Designing a nanobody against a ClpX-type ZB domain

The target is a ClpX-type ZB domain-containing protein from an Afipia species, possibly just one domain of that protein.

Target sequence: MAKTLFYCNFCGRSQHEAEVMVAGPLVYICDECVDIAVQIVADKRATDKLTADAKRCTFCTPERVHA

Starting nanobody: QVQLVESGGGLVQAGGSLRLSCAASGRTDSILYIGWFRQAPGKEREIVGAIHLTFGVPYYADSVRGRVTISRDYAQNTVYLQMNSLKPEDTAVYYCAAKLKSGKSKDLGPEDFAYWGQGTQVTVSS

Here is the predicted structure of the unmutated complex.
Amino acid sequence: MAKTLFYCNFCGRSQHEAEVMVAGPLVYICDECVDIAVQIVADKRATDKLTADAKRCTFCTPERVHA
Amino acid sequence: QVQLVESGGGLVQAGGSLRLSCAASGRTDSILYIGWFRQAPGKEREIVGAIHLTFGVPYYADSVRGRVTISRDYAQNTVYLQMNSLKPEDTAVYYCAAKLKSGKSKDLGPEDFAYWGQGTQVTVSS
Repeated sequence: MAKTLFYCNFCGRSQHEAEVMVAGPLVYICDECVDIAVQIVADKRATDKLTADAKRCTFCTPERVHA
Repeated sequence: QVQLVESGGGLVQAGGSLRLSCAASGRTDSILYIGWFRQAPGKEREIVGAIHLTFGVPYYADSVRGRVTISRDYAQNTVYLQMNSLKPEDTAVYYCAAKLKSGKSKDLGPEDFAYWGQGTQVTVSS
């Protein structure tokens, strides 16, 4: 009897090694890779906020704003 | 089968820096993480940090946080441990180790790594 193995398209672990496998159209991502991806996205968002906050302070100097 | 070879150990003064290398060979496509561990005399082997080979995301133990950097060279299958602001407490044998894709645990303890290098001595003098 043939059994189909599904592999995480990120790390290459199969459904037998991964605790959870999330499916898309002919693609899969495992729970560990989802957790890492969440961390990467969170880090990027935090960095972008720091950049945006620094730029906002620059533009809000009294000499440059007549509000 | 995976072979790991550490290099770069030696004697350094406190406050100094040292870079260790871990060269991997064999079935390197089977490796999920490369980790760095250390063992001081009379102590248990402890994690220093690890790097996920797909994403390149490093993880560090609290005891070395802010003083070490783990990076990789994709072309040469080599992982580096850069250690800065070294303290006498960092004196230990340093090991690199490989956690395989076939392992089921999400943890990064010594028991979760299947292959180990021979170790390289790092000595930090005061």

The site combines target loop residues F10 to R13 and H16 to E19 with a helical surface from D31 to D43. Numbering runs sequentially along each chain, without an antibody scheme. All structures and binding outcomes here are computed, and none is measured.

At the start, the binder's CDR1 meets target C11, R13 and E32, and CDR2 covers F10, C33, I36 and I40. CDR3 hydrogen-bonds to the target loop, while its K106 forms salt bridges with E19 and D31. Every change is in the binder, and each mutant is built on and compared with the current lead, initially this starting design.

What does H52M+F55Y+Y59V+K104W do? Result: The mutant is less likely to bind, by the model, and cannot be placed reliably. In the lead's CDR2, H52 rests against target I36 and F55 against F10, C33, I36 and I40, while Y59 and CDR3's K104 are peripheral. A tyrosine hydroxyl may suit that hydrophobic patch poorly, but no change is tested alone.

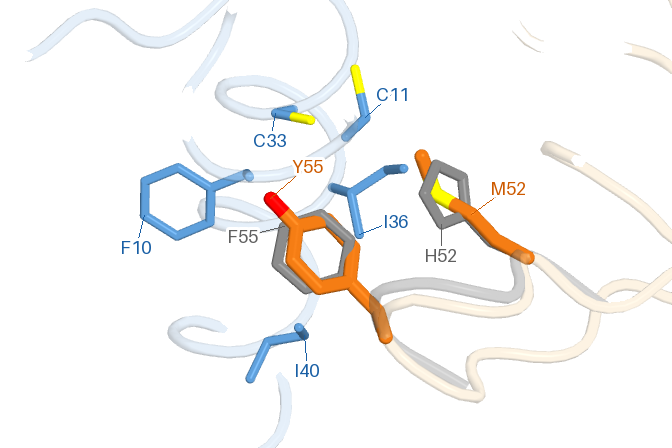
F55Y and H52M are overlaid on the earlier pose near target F10, C33, I36 and I40, with old side chains gray, new ones orange and target residues blue. In every panel, a dashed line is a polar contact in that particular model; only those that persist from model to model count as bonds in the text.

How does L100Q+K101D+S102D+K104S in CDR3 fare? Result: It is a poorer predicted binder, with an uncertain position. Of these residues, only K101 is firmly engaged in the lead, hydrogen-bonding to target C11 and R13. Trading positive charges for negative ones near acidic E17 and E19 may be unfavorable.

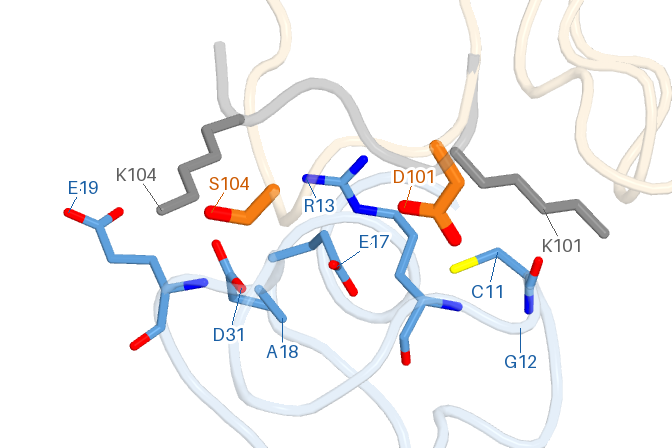
K101D and K104S are overlaid on the earlier pose near target C11, R13, E17 and E19.

What about Y59H in CDR2? Result: The modelled interface deteriorates, and no dependable arrangement emerges. Y59 only grazes target I36 and Q39, so its contacts do not explain the loss.

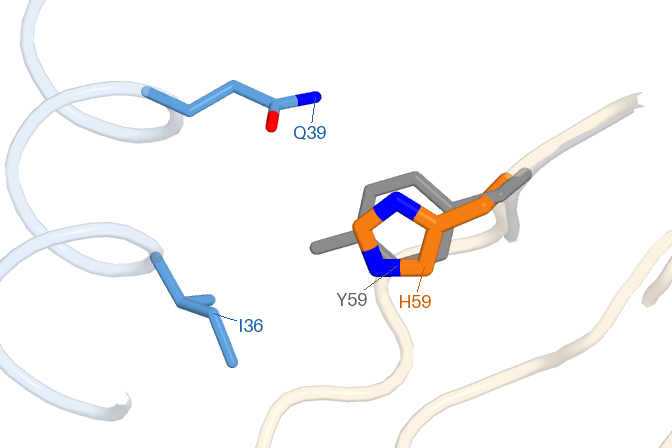
Y59H is shown with target I36 and Q39.

What follows from K101G in CDR3? Result: By the model, binding is less likely, and the placement is unreliable. K101 lies against target C11, hydrogen-bonds to its backbone and uses its own backbone to bond with R13. Glycine removes the side chain and may also make the loop too flexible to hold the R13 bond.

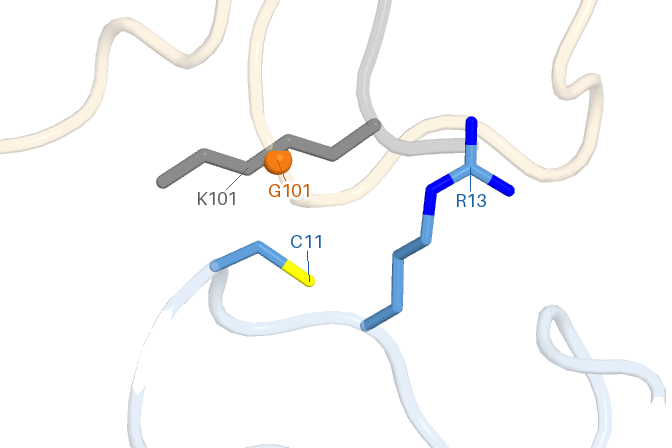
K101G is shown with target C11 and R13.

How does Y33K+K104E compare? Result: This is a poorer predicted binder, with no clear position on the target. CDR1 gives up the tyrosine that hydrogen-bonds to target E32, and CDR3 gains a negative charge near E17. Either could be responsible.

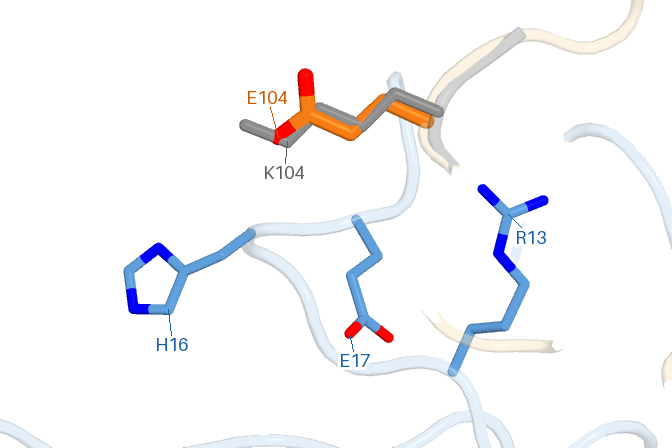
K104E is shown with target R13, H16 and E17.

What happens with H52F in CDR2? Result: The modelled interface improves. Histidine lies against target I36, whereas phenylalanine also reaches E32 and C33. Elsewhere, binder F55 adds contact with A37 and K104 bonds to the H16 backbone, though T54 loses its bond to the F10 backbone. A larger, nonpolar ring probably fits this helix face better. The mutant becomes the current lead.

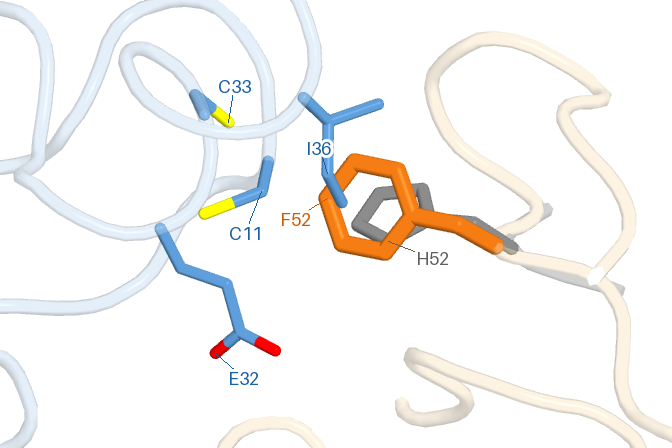
H52F is shown with target C11, E32, C33 and I36.

What does V57Y+S102K do? Result: The mutant is more likely to bind, by the model. In CDR2, valine touches target I36 and I40, while tyrosine extends to Q39 and D43 and hydrogen-bonds to D43. In CDR3, position 102 only skims E17 before and after, and K104 loses its H16 bond. The tyrosine's reach is the likelier cause, although it is not isolated. Both changes enter the current lead.

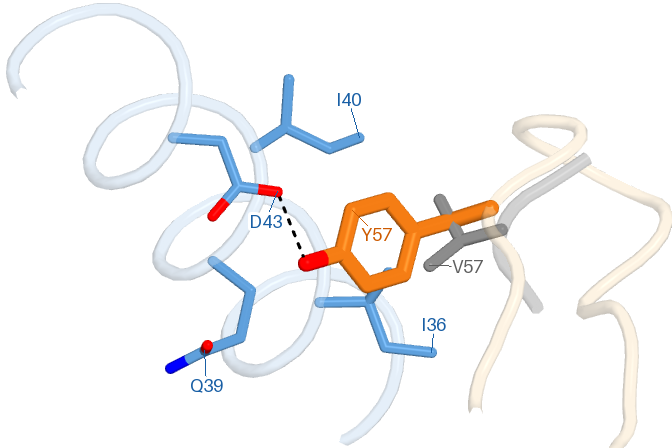
V57Y is shown with target I36, Q39, I40 and D43.

How does T54D+K104L fare? Result: It is a much poorer predicted binder, and the model cannot settle on a placement. CDR2's T54 sits against target F10 and C11, where a carboxylate may be costly to bury. CDR3 also loses a positive charge near E17, so the cause is unresolved.

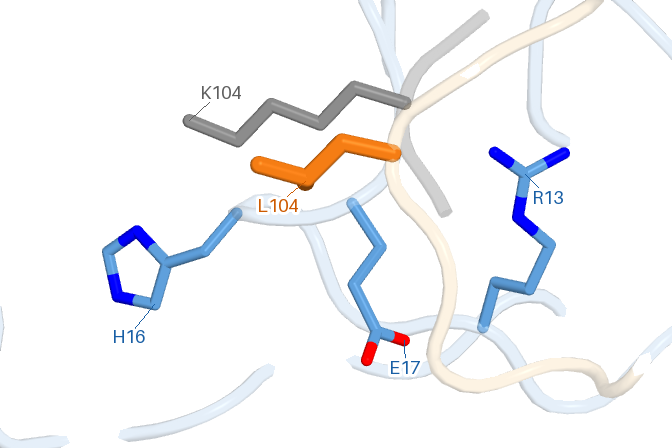
K104L is shown with target R13, H16 and E17.

What about T54D+Y57W+K102L+K104R? Result: The modelled interface deteriorates sharply, leaving no trustworthy arrangement. Aspartate again replaces the threonine beside target F10 and C11, and tryptophan lacks the hydroxyl that Y57 offers D43. The two CDR3 changes affect residues with only marginal contact. T54D is a recurring suspect but is never tested alone.

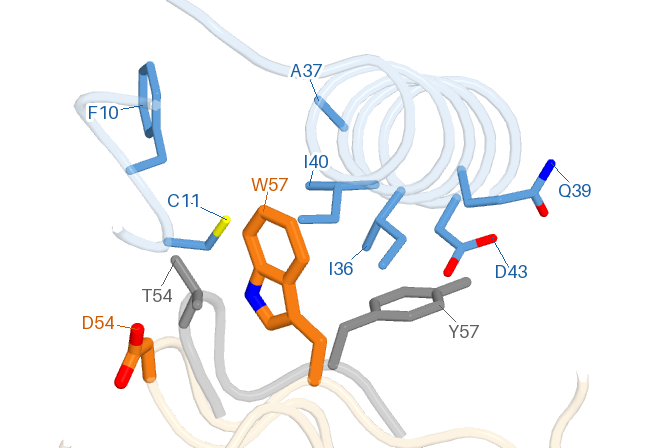
Y57W and T54D are overlaid on the earlier pose near target F10, C11, I36, Q39, I40 and D43.

What follows from Y57R in CDR2? Result: Binding is less likely, by the model. Arginine keeps contact with target I36, Q39 and I40, hydrogen-bonds to Q39 and forms a salt bridge with D43. These contacts do not explain the decline, though a rigid ring may cover the isoleucines better than a flexible, charged chain.

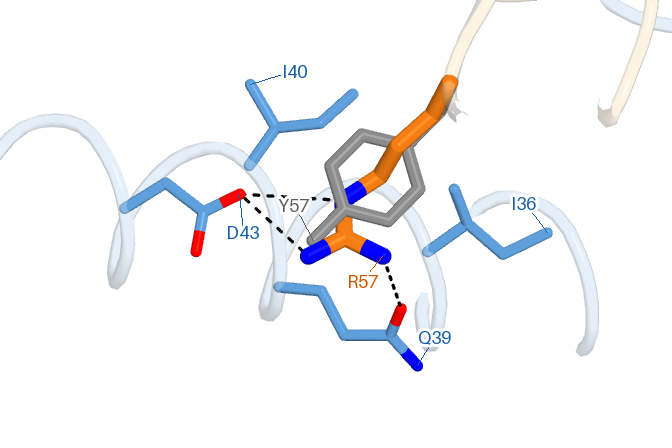
Y57R is shown with target I36, Q39, I40 and D43.

How does K102Y in CDR3 compare? Result: The modelled interface is essentially unchanged. Both side chains merely brush target E17, suggesting that this position contributes little directly. The current lead keeps K102.

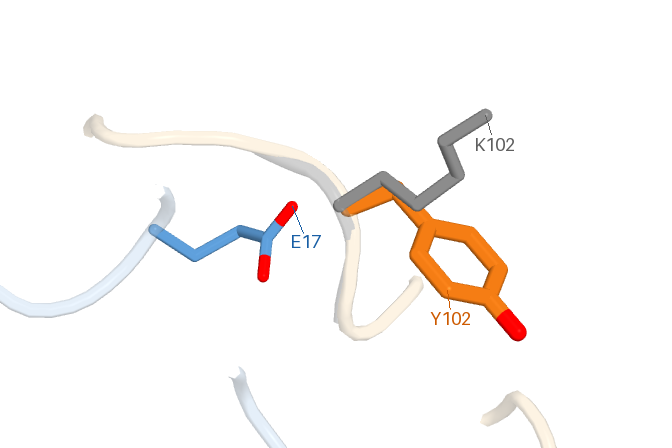
K102Y is shown with target E17.

What happens with Y33S+F52Y+F55L+Y57L? Result: The mutant is far less likely to bind, by the model, and its position is doubtful. The changes remove the hydroxyl-bearing rings that bond to target E32 and D43, shrink the side chain over F10 and I40, and add a hydroxyl near C33 and I36. Lost aromatic coverage across CDR1 and CDR2 plausibly matters, but the effects cannot be separated.

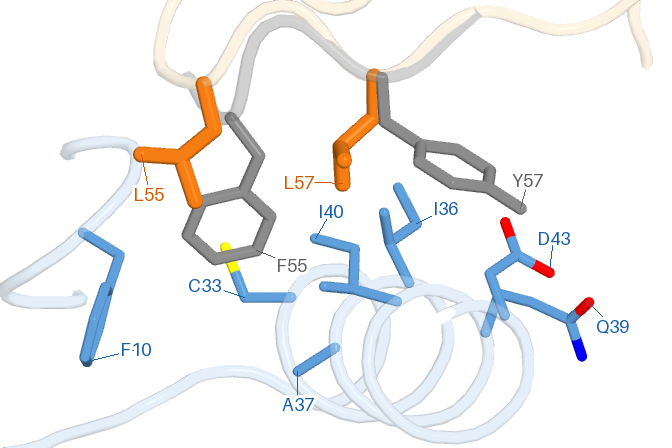
F55L and Y57L are overlaid on the earlier pose near target F10, C33, I36, I40 and D43.

What does T54K do in CDR2? Result: It gives a poorer predicted binder. Lysine touches target F10 and C11 just as threonine does, so the contacts offer no explanation. Together with the T54D mutants, it hints that charge is unwelcome here.

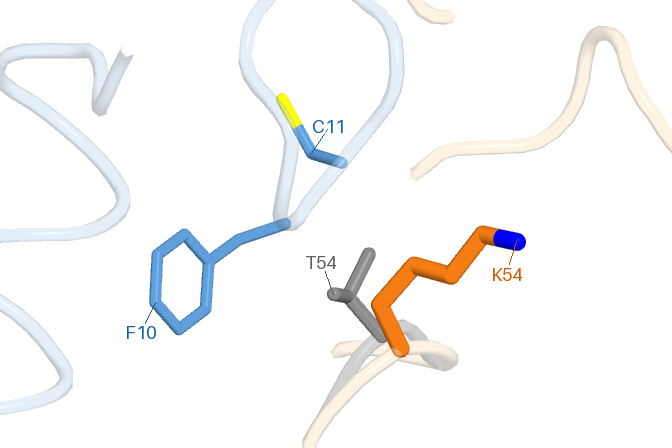
T54K is shown with target F10 and C11.

How does Y57T+K101W fare? Result: The modelled interface deteriorates greatly, with no credible placement. In CDR2, threonine is probably too short to reach target D43. In CDR3, a bulky tryptophan replaces the lysine that bonds to C11 and lies along R13. Both regions may suffer.

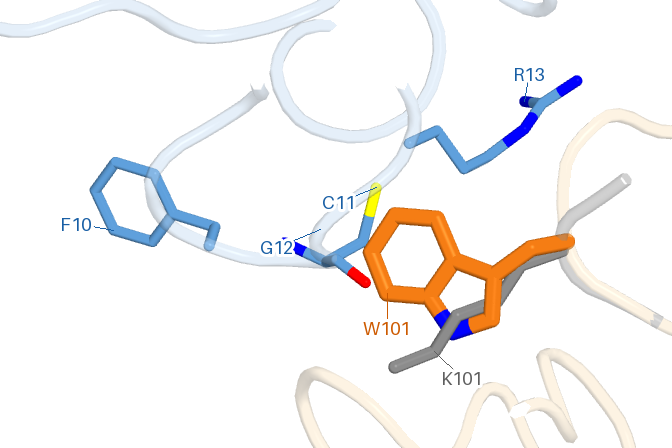
K101W is overlaid on the earlier pose near target F10, C11, G12 and R13.

What about F55R+K102N? Result: This is a far poorer predicted binder, and where it would sit is unclear. Arginine brings charge to the CDR2 position facing target F10, C33, I36 and I40. Since peripheral position 102 tolerates tyrosine, F55R is the more probable cause.

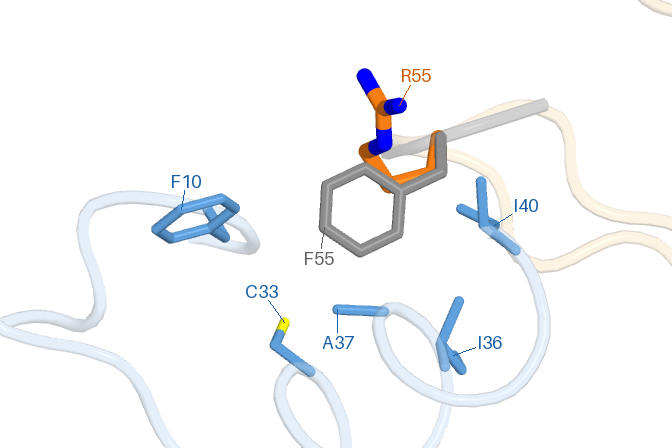
F55R is shown with target F10, C33, I36, A37 and I40.

What follows from L32V+T54A+G103V+K104R? Result: The modelled interface improves. In CDR3, R104 bonds to the target's H16 backbone and lies against E19, where lysine made only glancing contact with the loop. V103 keeps the backbone bond to R13, and K101 gains contact with G12 while losing its C11 bond. The smaller V32 in CDR1 retains R13 but leaves C11, and A54 in CDR2 retains C11 but leaves F10. Arginine's reach and a stiffer CDR3 may help, but no single change can be credited. All are carried forward.

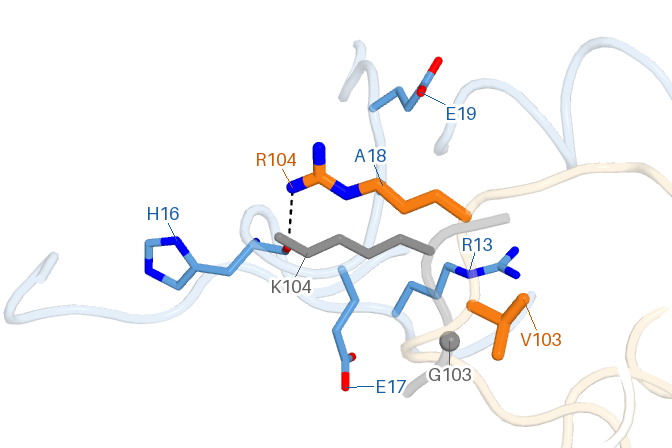
K104R and G103V are shown with target R13, H16, E17, A18 and E19.

This last mutant is the best design overall, carrying L32V+H52F+T54A+V57Y+S102K+G103V+K104R. It is a far better predicted binder than the start, and its interface is modelled with confidence.

Final nanobody: QVQLVESGGGLVQAGGSLRLSCAASGRTDSIVYIGWFRQAPGKEREIVGAIFLAFGYPYYADSVRGRVTISRDYAQNTVYLQMNSLKPEDTAVYYCAAKLKKVRSKDLGPEDFAYWGQGTQVTVSS

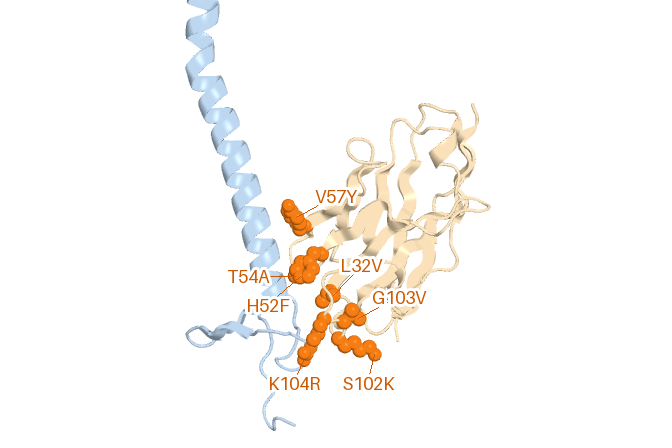
The final complex shows the target in pale blue and the binder in pale orange, with side chains that differ from the start as orange spheres.

Against this target, the predictions favor aromatic coverage of the hydrophobic patch formed by F10, C33, I36 and I40. That means phenylalanine at binder positions 52 and 55, flanked by tyrosines at 33 and 57 that hydrogen-bond to target E32 and D43. Position 54 appears to suit a small, uncharged residue.

Along the target loop, the predictions favor lysine at binder 101, backbone bonds from 101 and 103 to R13, and, more tentatively, arginine at 104 reaching H16 and E19. Binder K106, never varied, pairs with acidic D31 and D35 in the final model. Position 102 accepts lysine or tyrosine about equally.

The predictions disfavor charge at 54, arginine at 57, glycine at 101 and histidine at 59, despite that position's light contact. Evidence from combined changes also argues against a polar or smaller side chain at 55 and against acidic residues at CDR3 positions 101, 102 and 104.